Picture an aspartate on a helix of the target, with other acidic side chains not far away. What should an antibody place opposite a negative charge, and what should it put on the greasy patches nearby? Those two questions run through everything that follows.

The target is glycine cleavage system protein H from Bacteroidota, and the chain shown may be one domain of it. The protein is best known as the shuttle that carries intermediates between the enzymes that break down glycine. The binder is an antibody Fv, with a heavy chain (HC) and a light chain (LC), each numbered sequentially from its first residue.

Target sequence: MIYYTTSHEWIHFQTIEATIGITSFRLAGVKQIKGIEFVRVYGFKKRREVLANIQFDNSRFQVRMPVDGNIISINDVDLLVSQNLLLTRPESEGWLVKILVSQPCPRTGLIPLEEYNSIIPLDQKGFPR

Starting binder: VH: EVQLQESGPSLVKPSQTLSLTCSVTGDSVSSNDWSWIRKFPGNKLEYMGYIIYSGKGIYHPSLKSRISITRDTSKNQYYLQLNSVTTEDTATYYCASKDLYVWGAGTTVTVSS VL: DIVLTQSPATLSVTPGDSVSLSCRASQSVYMNLHWYQQKSHESPRLLIKYASYLESGIPSRFSGSGSGTDFTLSINSVETEDFGMYFCQQSPSSLFTFGGGTKLEIK

Co-folded model of the target and the binder:
């Protein structure tokens, strides 16, 4: 089960665990990732807390927790070793963190793919999809 | 179900290269990350390193100058090479998934003149 | 390296006893502490992941607790099949480390 946020995070629920990353739409037009800074990695974070800062050129954007959870893994080694991984495979091998999902886990702000696609202006912003 | 089996020599002379093979069944070697662990006499375990899906190896800093982990997708195997071994490399060697949820049976390697 | 110190080194018990095994980390590993059992002539087997989450197929007499630096594996009413070595392992470091182990043996 994969859900999305209006701030371009995806979350893939896998029983008590979930994998979190950013969508290819958020990275449309980006040519180079300058850096990825994970923020207060490992431990509990609330929904909407910043989990990472992505830097490209002179810009950056924040990646936020889609749900409450404990960060248990970060993809720092793979992303360091393969610097283009986030740009080329952001919705698969370019994941950012894995979490243990809070119990109970409110799904507030999570939308399915069809709804996510309906809110993204494809051609006007230069973001595909 | 995923199964792992180590194979290779049980005796290696000092200064030689230790070469071990892990045969993977029930999964593709290219669809996961795979590791090597060793258990010294006295029950000390050491996580030696792993190979990621792209084929690159990530190694313990103390072994970095003499370790190599590689794979062969056509044989569904991955490999350990440890160069310039000494008697201190005598251990039982295990292949395992990167996150250690499945382990091979282990193979004991003695380094002795 | 994050050092994991297990105690006691050996624990001699009679089947039916309840026991606790300790693992202490040299720095916080948050909840990223895992427990393994290794019986004679077998490879290690994952029992508990992330301090307290029982792995599928592991009997409910096993439980784990703790966070940060101090962790405990508990076995309620030890059975004869439980004798062997127990190891803790941390995963926040990209290269995992193990504790020195606790041997659970029959009294």
């Amino acid at each position: 089960m994969i859900y999305y946020t209006t701030s371009h995070e995806w979350i893939h629920f896998q029983t008590i665990e979930a994998t979190i990353g950013i969508t290819s739409f958020r990275l449309a037009g980006v040519k180079q990732i300058k850096g990825i800074e994970f923020v207060r990695v490992y431990g509990f974070k609330k929904r909407r807390e910043v989990l990472a800062n992505i830097q490209f050129d002179n810009s950056r954007f924040q990646v936020r927790m889609p749900v409450d959870g404990n960060i248990i893994s970060i993809n720092d080694v793979d992303l360091l070793v393969s610097q283009n991984l986030l740009l080329t495979r952001p919705e698969s091998e370019g994941w950012l963190v894995k979490i243990l999902v809070s119990q109970p886990c409110p799904r507030t702000g999570l939308i399915p793919l069809e709804e996510y696609n309906s809110i993204i202006p494809l051609d006007q912003k230069g973001f595909p999809r | 179900e995923v199964q792992l089996q180590e194979s290779g020599p049980s005796l290696v002379k000092p200064s030689q290269t230790l070469s071990l093979t892990c045969s993977v069944t029930g999964d593709s070697v290219s669809s996961n990350d795979w590791s090597w662990i060793r258990k010294f006499p006295g029950n000390k375990l050491e996580y030696m390193g792993y190979i990621i899906y792209s084929g690159k190896g990530i190694y313990h800093p103390s072994l970095k100058s003499r370790i190599s982990i590689t794979r062969d997708t056509s044989k569904n195997q991955y490999y350990l090479q440890l160069n310039s071994v000494t008697t201190e490399d005598t251990a039982t060697y295990y292949c395992a998934s990167k996150d250690l949820y499945v382990w091979g049976a282990g193979t004991t390697v003695t380094v002795s003149s | 390296d994050i050092v994991l110190t297990q105690s006691p080194a050996t624990l001699s018990v009679t089947p039916g006893d309840s026991v606790s095994l300790s693992c202490r980390a040299s720095q916080s590993v948050y909840m990223n502490l895992h427990w393994y059992q290794q019986k004679s002539h077998e490879s290690p087997r994952l029992l508990i992941k992330y301090a307290s989450y029982l792995e599928s197929g592991i009997p409910s007499r096993f439980s784990g607790s703790g966070s940060g630096t101090d962790f405990t594996l508990s076995i309620n009413s030890v059975e004869t099949e439980d004798f062997g070595m127990y190891f803790c392992q941390q995963s926040p470091s990209s290269l995992f480390t193990f504790g020195g182990g606790t041997k659970l043996e029959i009294k």

Every structure and every verdict on binding here is computed; none was measured at the bench.

That aspartate is the target's Asp78. In the starting model, HC Asp33 sits near it, like charge facing like. HC Ile52, Lys56 and Ile58 lie along the same helix, at Asp78, Val81 and Val77, while HC Tyr53 covers the target's Leu85 and Glu93. On the other side, LC Tyr50 and Tyr53 rest on a greasy patch that includes the target's Leu100, and LC Tyr30 and Pro92 meet its Tyr42.

## HC position 33

Does aspartate 33 to glutamine in HC reduce the binder's affinity for the target? The old side chain holds a negative charge close to the target's Asp78.

No, it is predicted to raise it, and glutamine 33 joins the current lead. Gln33 now hydrogen-bonds to Asp78, although HC Tyr53 loses its contact with the target's Leu85. The likely reason is charge: a neutral, polar side chain replaces a repulsion with an attraction.

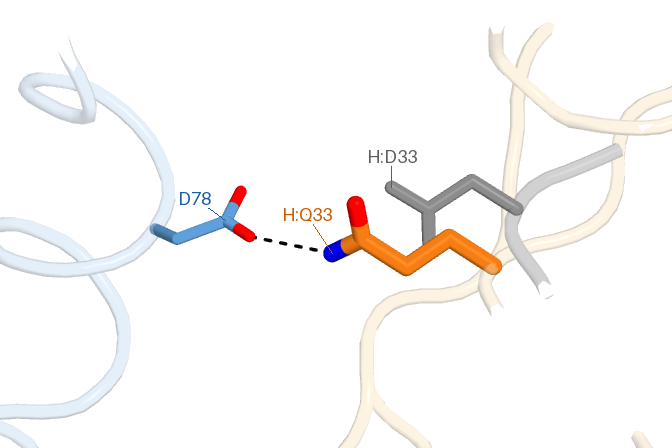
HC aspartate 33 to glutamine beside the target's Asp78, with the old side chain in gray, the new one in orange and the target residue in blue. Only one of the repeated predictions is pictured each time, with dashes for its possible hydrogen bonds; some don't hold up in repeat predictions, and the text doesn't count them.

## HC position 58 and LC position 50

What's the effect on binding, of isoleucine 58 to proline in HC together with tyrosine 50 to arginine in LC? Ile58 packs against the target's Val77 and Val81, and Tyr50 against its Ile72 and Leu100.

Negative, and strongly so, in the prediction. The current lead stays as it was. The model offers no trustworthy placement for either new residue, so there are no new contacts to read. Arginine probably suits a greasy patch poorly, but the two swaps came together and the blame can't be divided.

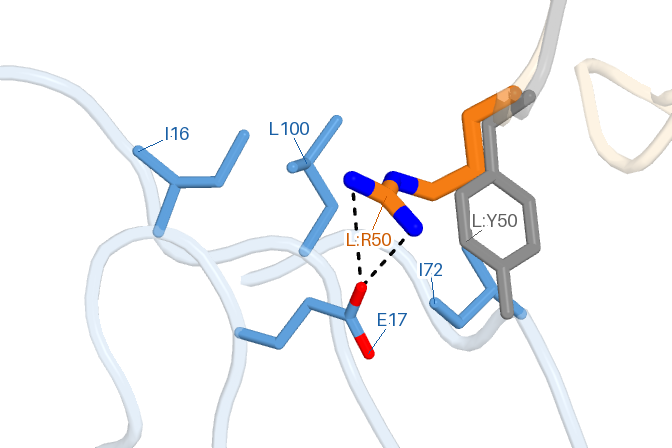
LC tyrosine 50 to arginine, near the target's Ile16, Glu17, Ile72 and Leu100.

## HC positions 50 and 58, LC positions 30 and 53

Would swapping the current lead for a variant with four changes improve our hit against the target? In HC, tyrosine 50 becomes aspartate and isoleucine 58 becomes leucine; in LC, tyrosine 30 becomes aspartate and tyrosine 53 becomes asparagine. HC Tyr50 only grazes the target's Val77 and Asp78, while Ile58 packs on Val77 and Val81. LC Tyr30 rests on Tyr42, and LC Tyr53 on Ile16 and Leu100.

No, the model expects a severe setback, and the current lead is kept. Again the new side chains can't be placed with confidence. Three aromatic rings vanish at once, which plausibly strips away much of the packing, but no single swap can be singled out.

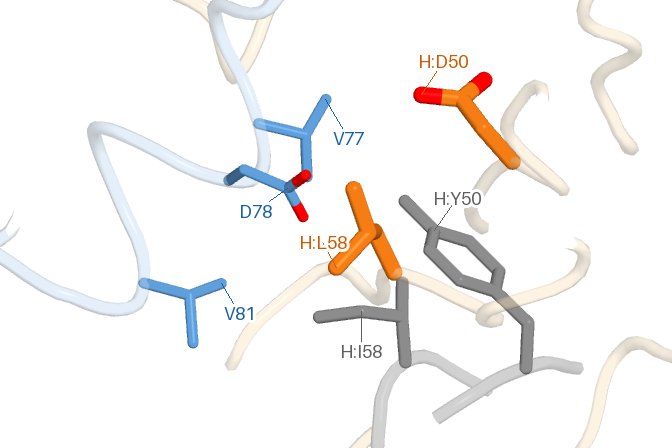
HC tyrosine 50 to aspartate and isoleucine 58 to leucine, near the target's Val77, Asp78 and Val81.

## HC position 54 and LC position 92

Does serine 54 to valine in HC, paired with proline 92 to isoleucine in LC, reduce the binder's affinity for the target? Ser54 hydrogen-bonds to the target's Ser82. Pro92 uses its backbone to hydrogen-bond to the target's Tyr42.

No, the pair is predicted to raise it, and both swaps enter the current lead. Val54 gives up the hydrogen bond but packs on Ser82. Ile92 keeps the backbone bond and also packs on Tyr42. The extra greasy contact may be what helps, though the pair can't be separated.

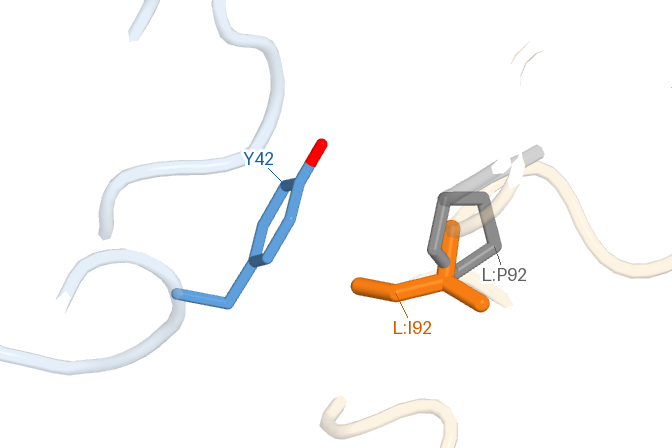
LC proline 92 to isoleucine, facing the target's Tyr42.

## LC position 94

What's the effect of serine 94 to lysine in LC on binding to the target? The serine does little more than brush the target's Val77.

Positive, by prediction, and lysine 94 is carried forward in the current lead. Its side chain forms a salt bridge with the target's Asp76, hydrogen-bonds to the backbone of Ile74 and lies against Val77. This is a lone swap, so the gain belongs to it. Opposite charges attract, and here a near-idle position has found an acidic partner.

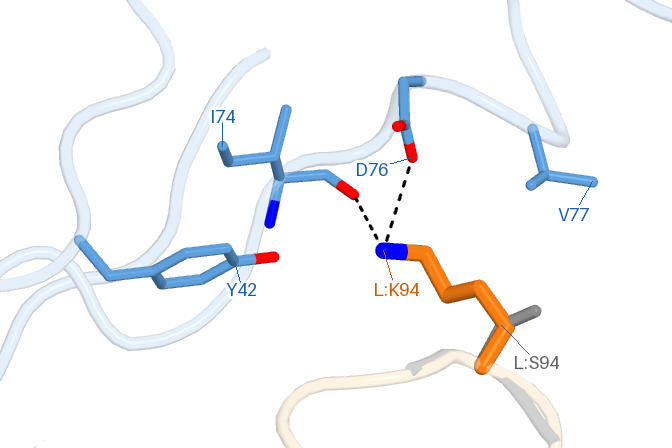
LC serine 94 to lysine, among the target's Tyr42, Ile74, Asp76 and Val77.

## HC position 101

Would swapping the current lead for the tyrosine 101 to histidine variant in HC improve our hit against the target? Tyr101 hydrogen-bonds to the target's Glu17.

No, it's a lateral change in the prediction, so the current lead keeps its tyrosine. His101 makes no lasting contact with the target. Losing a hydrogen bond at almost no computed cost suggests that this one contributes little.

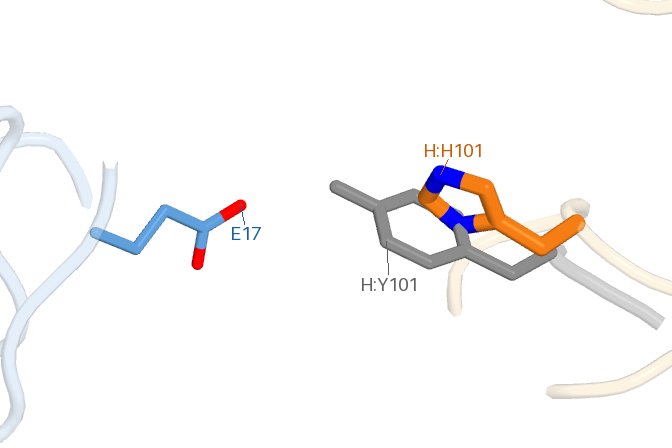
HC tyrosine 101 to histidine, near the target's Glu17.

## HC position 52, LC positions 30, 53 and 94

Does a variant with four swaps reduce the binder's affinity for the target? HC isoleucine 52 goes to threonine; in LC, tyrosine 30 goes to glycine, tyrosine 53 to asparagine and lysine 94 to isoleucine. Ile52 packs on the target's Asp78 and Val81, Tyr30 on Tyr42, and Tyr53 on Ile16 and Leu100. Lys94 holds Asp76, Ile74 and Val77 as before.

Yes, it is predicted to reduce it greatly, and none of the four is kept. No reliable placement emerges for the new residues. Isoleucine can't pair with the charge on Asp76 as lysine does, which may be part of the loss, but the other three swaps share the suspicion.

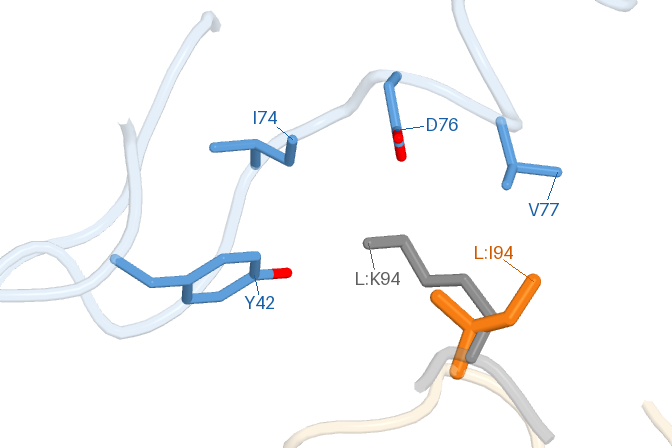
LC lysine 94 to isoleucine, near the target's Tyr42, Ile74, Asp76 and Val77.

## LC position 50

What's the effect of tyrosine 50 to isoleucine in LC on binding to the target? The tyrosine packs on the target's Ile72 and Leu100, and isoleucine is greasy too.

Negative, with a large predicted drop, and the current lead holds. Yet Ile50 still packs on Ile72 and Leu100, and reaches Glu17 as well. Elsewhere, LC Lys49 gains a salt bridge with the target's Glu17 and HC Tyr53 a hydrogen bond with its Trp95, while LC Lys94 loses its bond to the backbone of Ile74. These contacts don't account for so big a fall. Perhaps the aromatic ring matters in a way they miss.

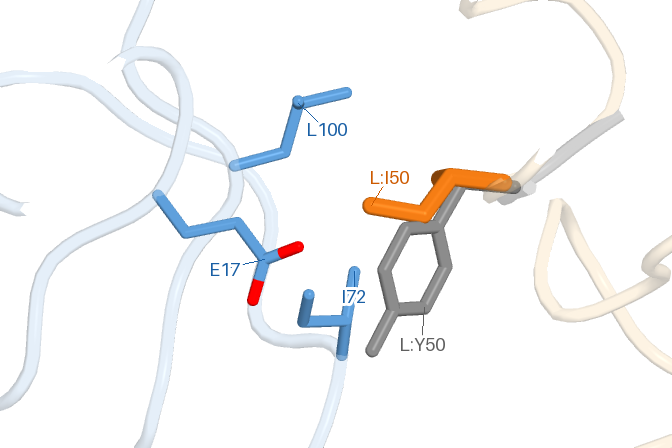
LC tyrosine 50 to isoleucine, near the target's Glu17, Ile72 and Leu100.

## HC positions 53 and 54, LC positions 50 and 53

Would swapping the current lead for this variant improve our hit against the target? HC tyrosine 53 becomes aspartate and valine 54 becomes isoleucine, while LC tyrosines 50 and 53 both become phenylalanine. HC Tyr53 packs on the target's Leu85 and Glu93, and Val54 on Ser82. LC Tyr50 covers Ile72 and Leu100; LC Tyr53 covers Ile16 and Leu100.

No, a setback is predicted, and the current lead is unchanged. HC Asp53 still touches Glu93, but its negative charge now sits near both Glu93 and Asp78. Ile54 just skims Val81 and Ser82. LC Phe50 keeps its contacts and adds Glu17, whereas Phe53 keeps only Ile16. The repulsion at HC 53 is a plausible culprit, not a proven one.

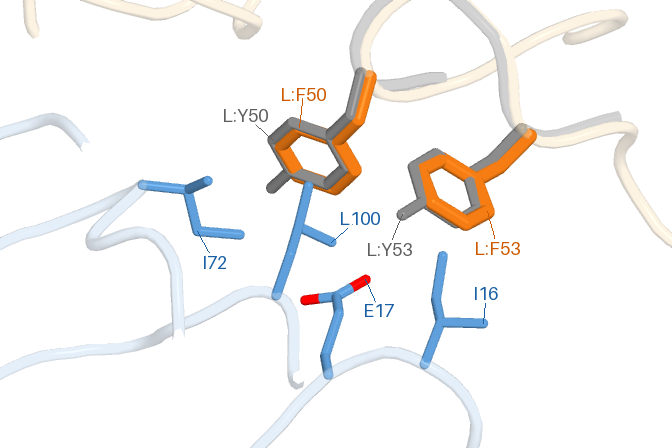
LC tyrosines 50 and 53 to phenylalanine, near the target's Ile16, Glu17, Ile72 and Leu100.

## HC position 50, to glutamate

Does tyrosine 50 to glutamate in HC reduce the binder's affinity for the target? Tyr50 makes only a light contact with the target's Val77, so it looks expendable.

Yes, the model expects it to, and the tyrosine stays in the current lead. Glu50 has no stable contact with the target. Its neighbors suffer too: HC Gln33 loses Asp78, HC Val54 loses Ser82, and LC Lys94 loses the backbone of Ile74. The bulky ring may help hold those neighbors in place.

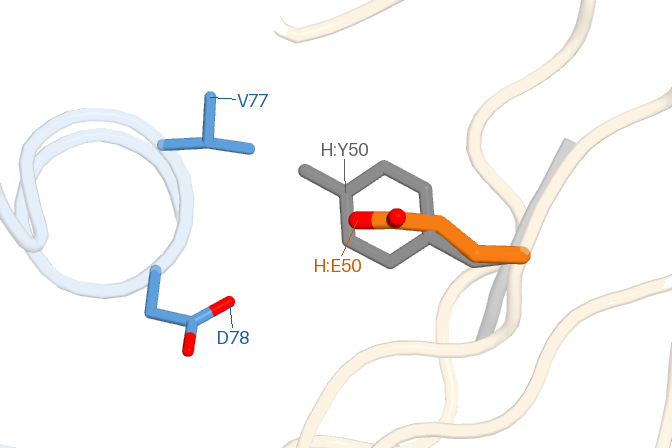
HC tyrosine 50 to glutamate, near the target's Val77 and Asp78.

## LC position 50, to methionine

What's the effect of tyrosine 50 to methionine in LC on binding to the target? The tyrosine still packs on the target's Ile72 and Leu100, and methionine is long, flexible and greasy.

Negative, and by a wide computed margin; the current lead keeps Tyr50. The model can't settle on a position for Met50, so the contacts explain nothing directly. As with isoleucine, what goes missing is an aromatic ring.

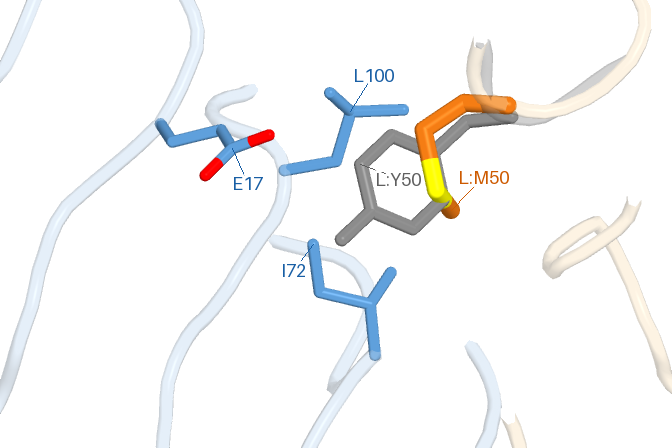
LC tyrosine 50 to methionine, near the target's Glu17, Ile72 and Leu100.

## LC positions 50 and 53

Would swapping the current lead for a variant with tyrosine 50 to phenylalanine and tyrosine 53 to valine, both in LC, improve our hit against the target? Tyr50 packs on the target's Ile72 and Leu100, Tyr53 on its Ile16 and Leu100.

No, a serious setback is predicted, and neither swap is kept. Phe50 retains both contacts. Val53 retains Ile16 but loses Leu100, probably because it is much smaller than tyrosine. Whether that alone explains the drop, the pair can't tell us.

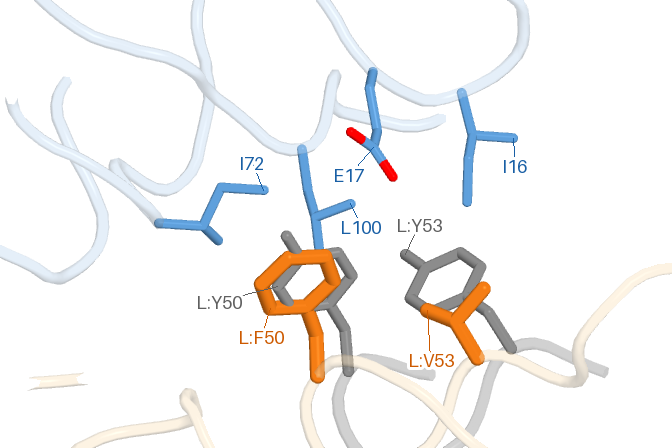
LC tyrosine 50 to phenylalanine and tyrosine 53 to valine, near the target's Ile16, Glu17, Ile72 and Leu100.

## HC position 50, to valine

Does tyrosine 50 to valine in HC reduce the binder's affinity for the target? The tyrosine grazes the target's Val77, and valine brings no charge to this acidic neighborhood.

Yes, a reduction is predicted, and the current lead stands. Val50 makes no durable contact. HC Val54 again loses Ser82, and LC Lys94 loses both the backbone of Ile74 and the salt bridge with Asp76. A charge isn't needed to do harm here; the loss of aromatic bulk fits both single swaps.

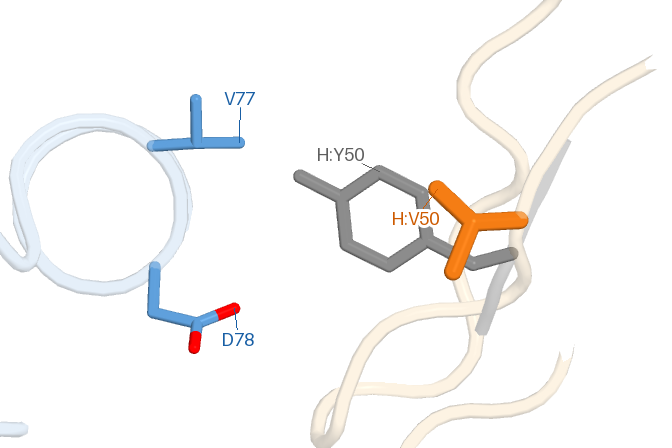
HC tyrosine 50 to valine, near the target's Val77 and Asp78.

## HC position 53 and LC position 94

What's the effect on binding, of tyrosine 53 to proline in HC with lysine 94 to proline in LC? Tyr53 packs on the target's Leu85 and Glu93. Lys94 pairs with Asp76, bonds to the backbone of Ile74 and packs on Val77.

Negative, and heavily so, by prediction; the current lead is retained. HC Pro53 touches Glu93 but no longer Leu85. LC Pro94 keeps only Val77. Proline has no charge to offer Asp76, a likely contributor, though the two swaps remain entangled.

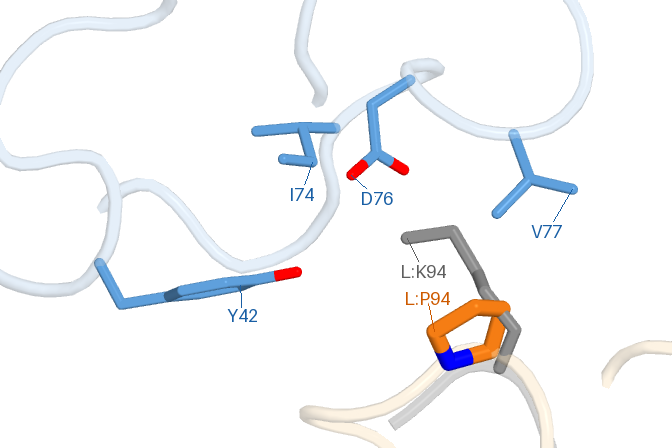
LC lysine 94 to proline, near the target's Tyr42, Ile74, Asp76 and Val77.

## HC positions 52 and 53, LC positions 30 and 51

Would swapping the current lead for this variant improve our hit against the target? In HC, isoleucine 52 and tyrosine 53 both become serine; in LC, tyrosine 30 becomes asparagine and alanine 51 becomes isoleucine. Ile52 packs on the target's Asp78 and Val81, HC Tyr53 on Leu85 and Glu93, and LC Tyr30 on Tyr42. Ala51 has no steady contact.

Yes, an improvement is predicted, and all four swaps are adopted. Ser52 hydrogen-bonds to Asp78, and Ser53 does so through its backbone. LC Asn30 hydrogen-bonds to Asn70 and to the backbone of Ile71. Ile51 still touches nothing steadily. Nearby, HC Val54 packs on Asp78 and LC Tyr50 hydrogen-bonds to Glu17. Small polar residues plausibly suit this polar, acidic edge, but the credit belongs to the group.

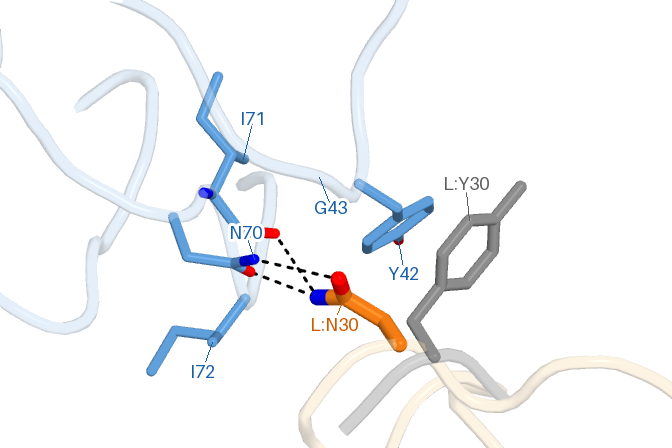
LC tyrosine 30 to asparagine, near the target's Tyr42, Gly43, Asn70, Ile71 and Ile72.

## The design as a whole

This last variant is the overall best, predicted to be far better than the starting binder.

Final binder: VH: EVQLQESGPSLVKPSQTLSLTCSVTGDSVSSNQWSWIRKFPGNKLEYMGYISSVGKGIYHPSLKSRISITRDTSKNQYYLQLNSVTTEDTATYYCASKDLYVWGAGTTVTVSS VL: DIVLTQSPATLSVTPGDSVSLSCRASQSVNMNLHWYQQKSHESPRLLIKYISYLESGIPSRFSGSGSGTDFTLSINSVETEDFGMYFCQQSISKLFTFGGGTKLEIK

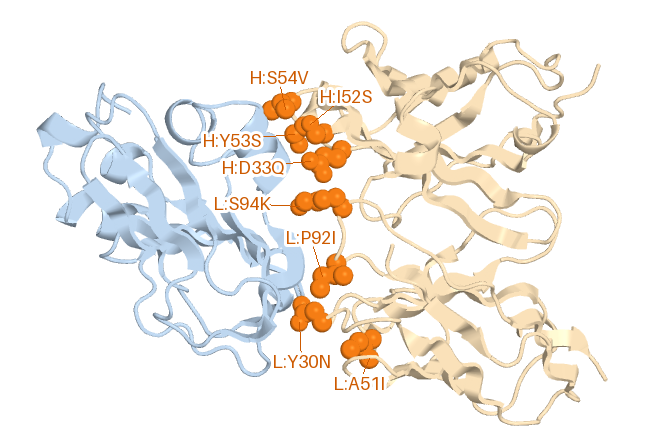
The whole final complex, with the target in pale blue, the binder in pale orange and the side chains that differ from the start as orange spheres.

## What this target wants

What, then, do the predictions favor? Around Asp78, they favor neutral polar partners over acids. Replacing HC Asp33 with glutamine helps on its own, though Gln33's bond to Asp78 is absent from the final model, where HC Ser52 and Ser53 make that contact. Serine at those two positions is supported only as part of a group.

At Asp76, they favor a positive charge: LC Lys94 has the clearest single-swap gain, and the variants that remove it fare far worse, always with other changes aboard.

On the greasy patch of Ile72 and Leu100, they favor an aromatic residue at LC 50. Isoleucine and methionine each fail there alone; phenylalanine appears only in losing combinations, so its own effect is unknown. Tyrosine at LC 53 also looks worth keeping, with the same caution. HC Tyr50 deserves protection despite its faint contact, since both glutamate and valine hurt by themselves.

Along the helix, HC Ile58 covers Val77, and its replacements appear only in losing groups. HC Val54 and LC Ile92 arrived together in a better variant, so greasy side chains seem welcome there. LC Asn30 offers polar contacts to Asn70 and Ile71, while HC 101 looks tolerant.

What should a designer avoid? Acids near Asp78 and Glu93, the loss of the tyrosines at HC 50 and LC 50, and the assumption that a residue with few contacts is free to change.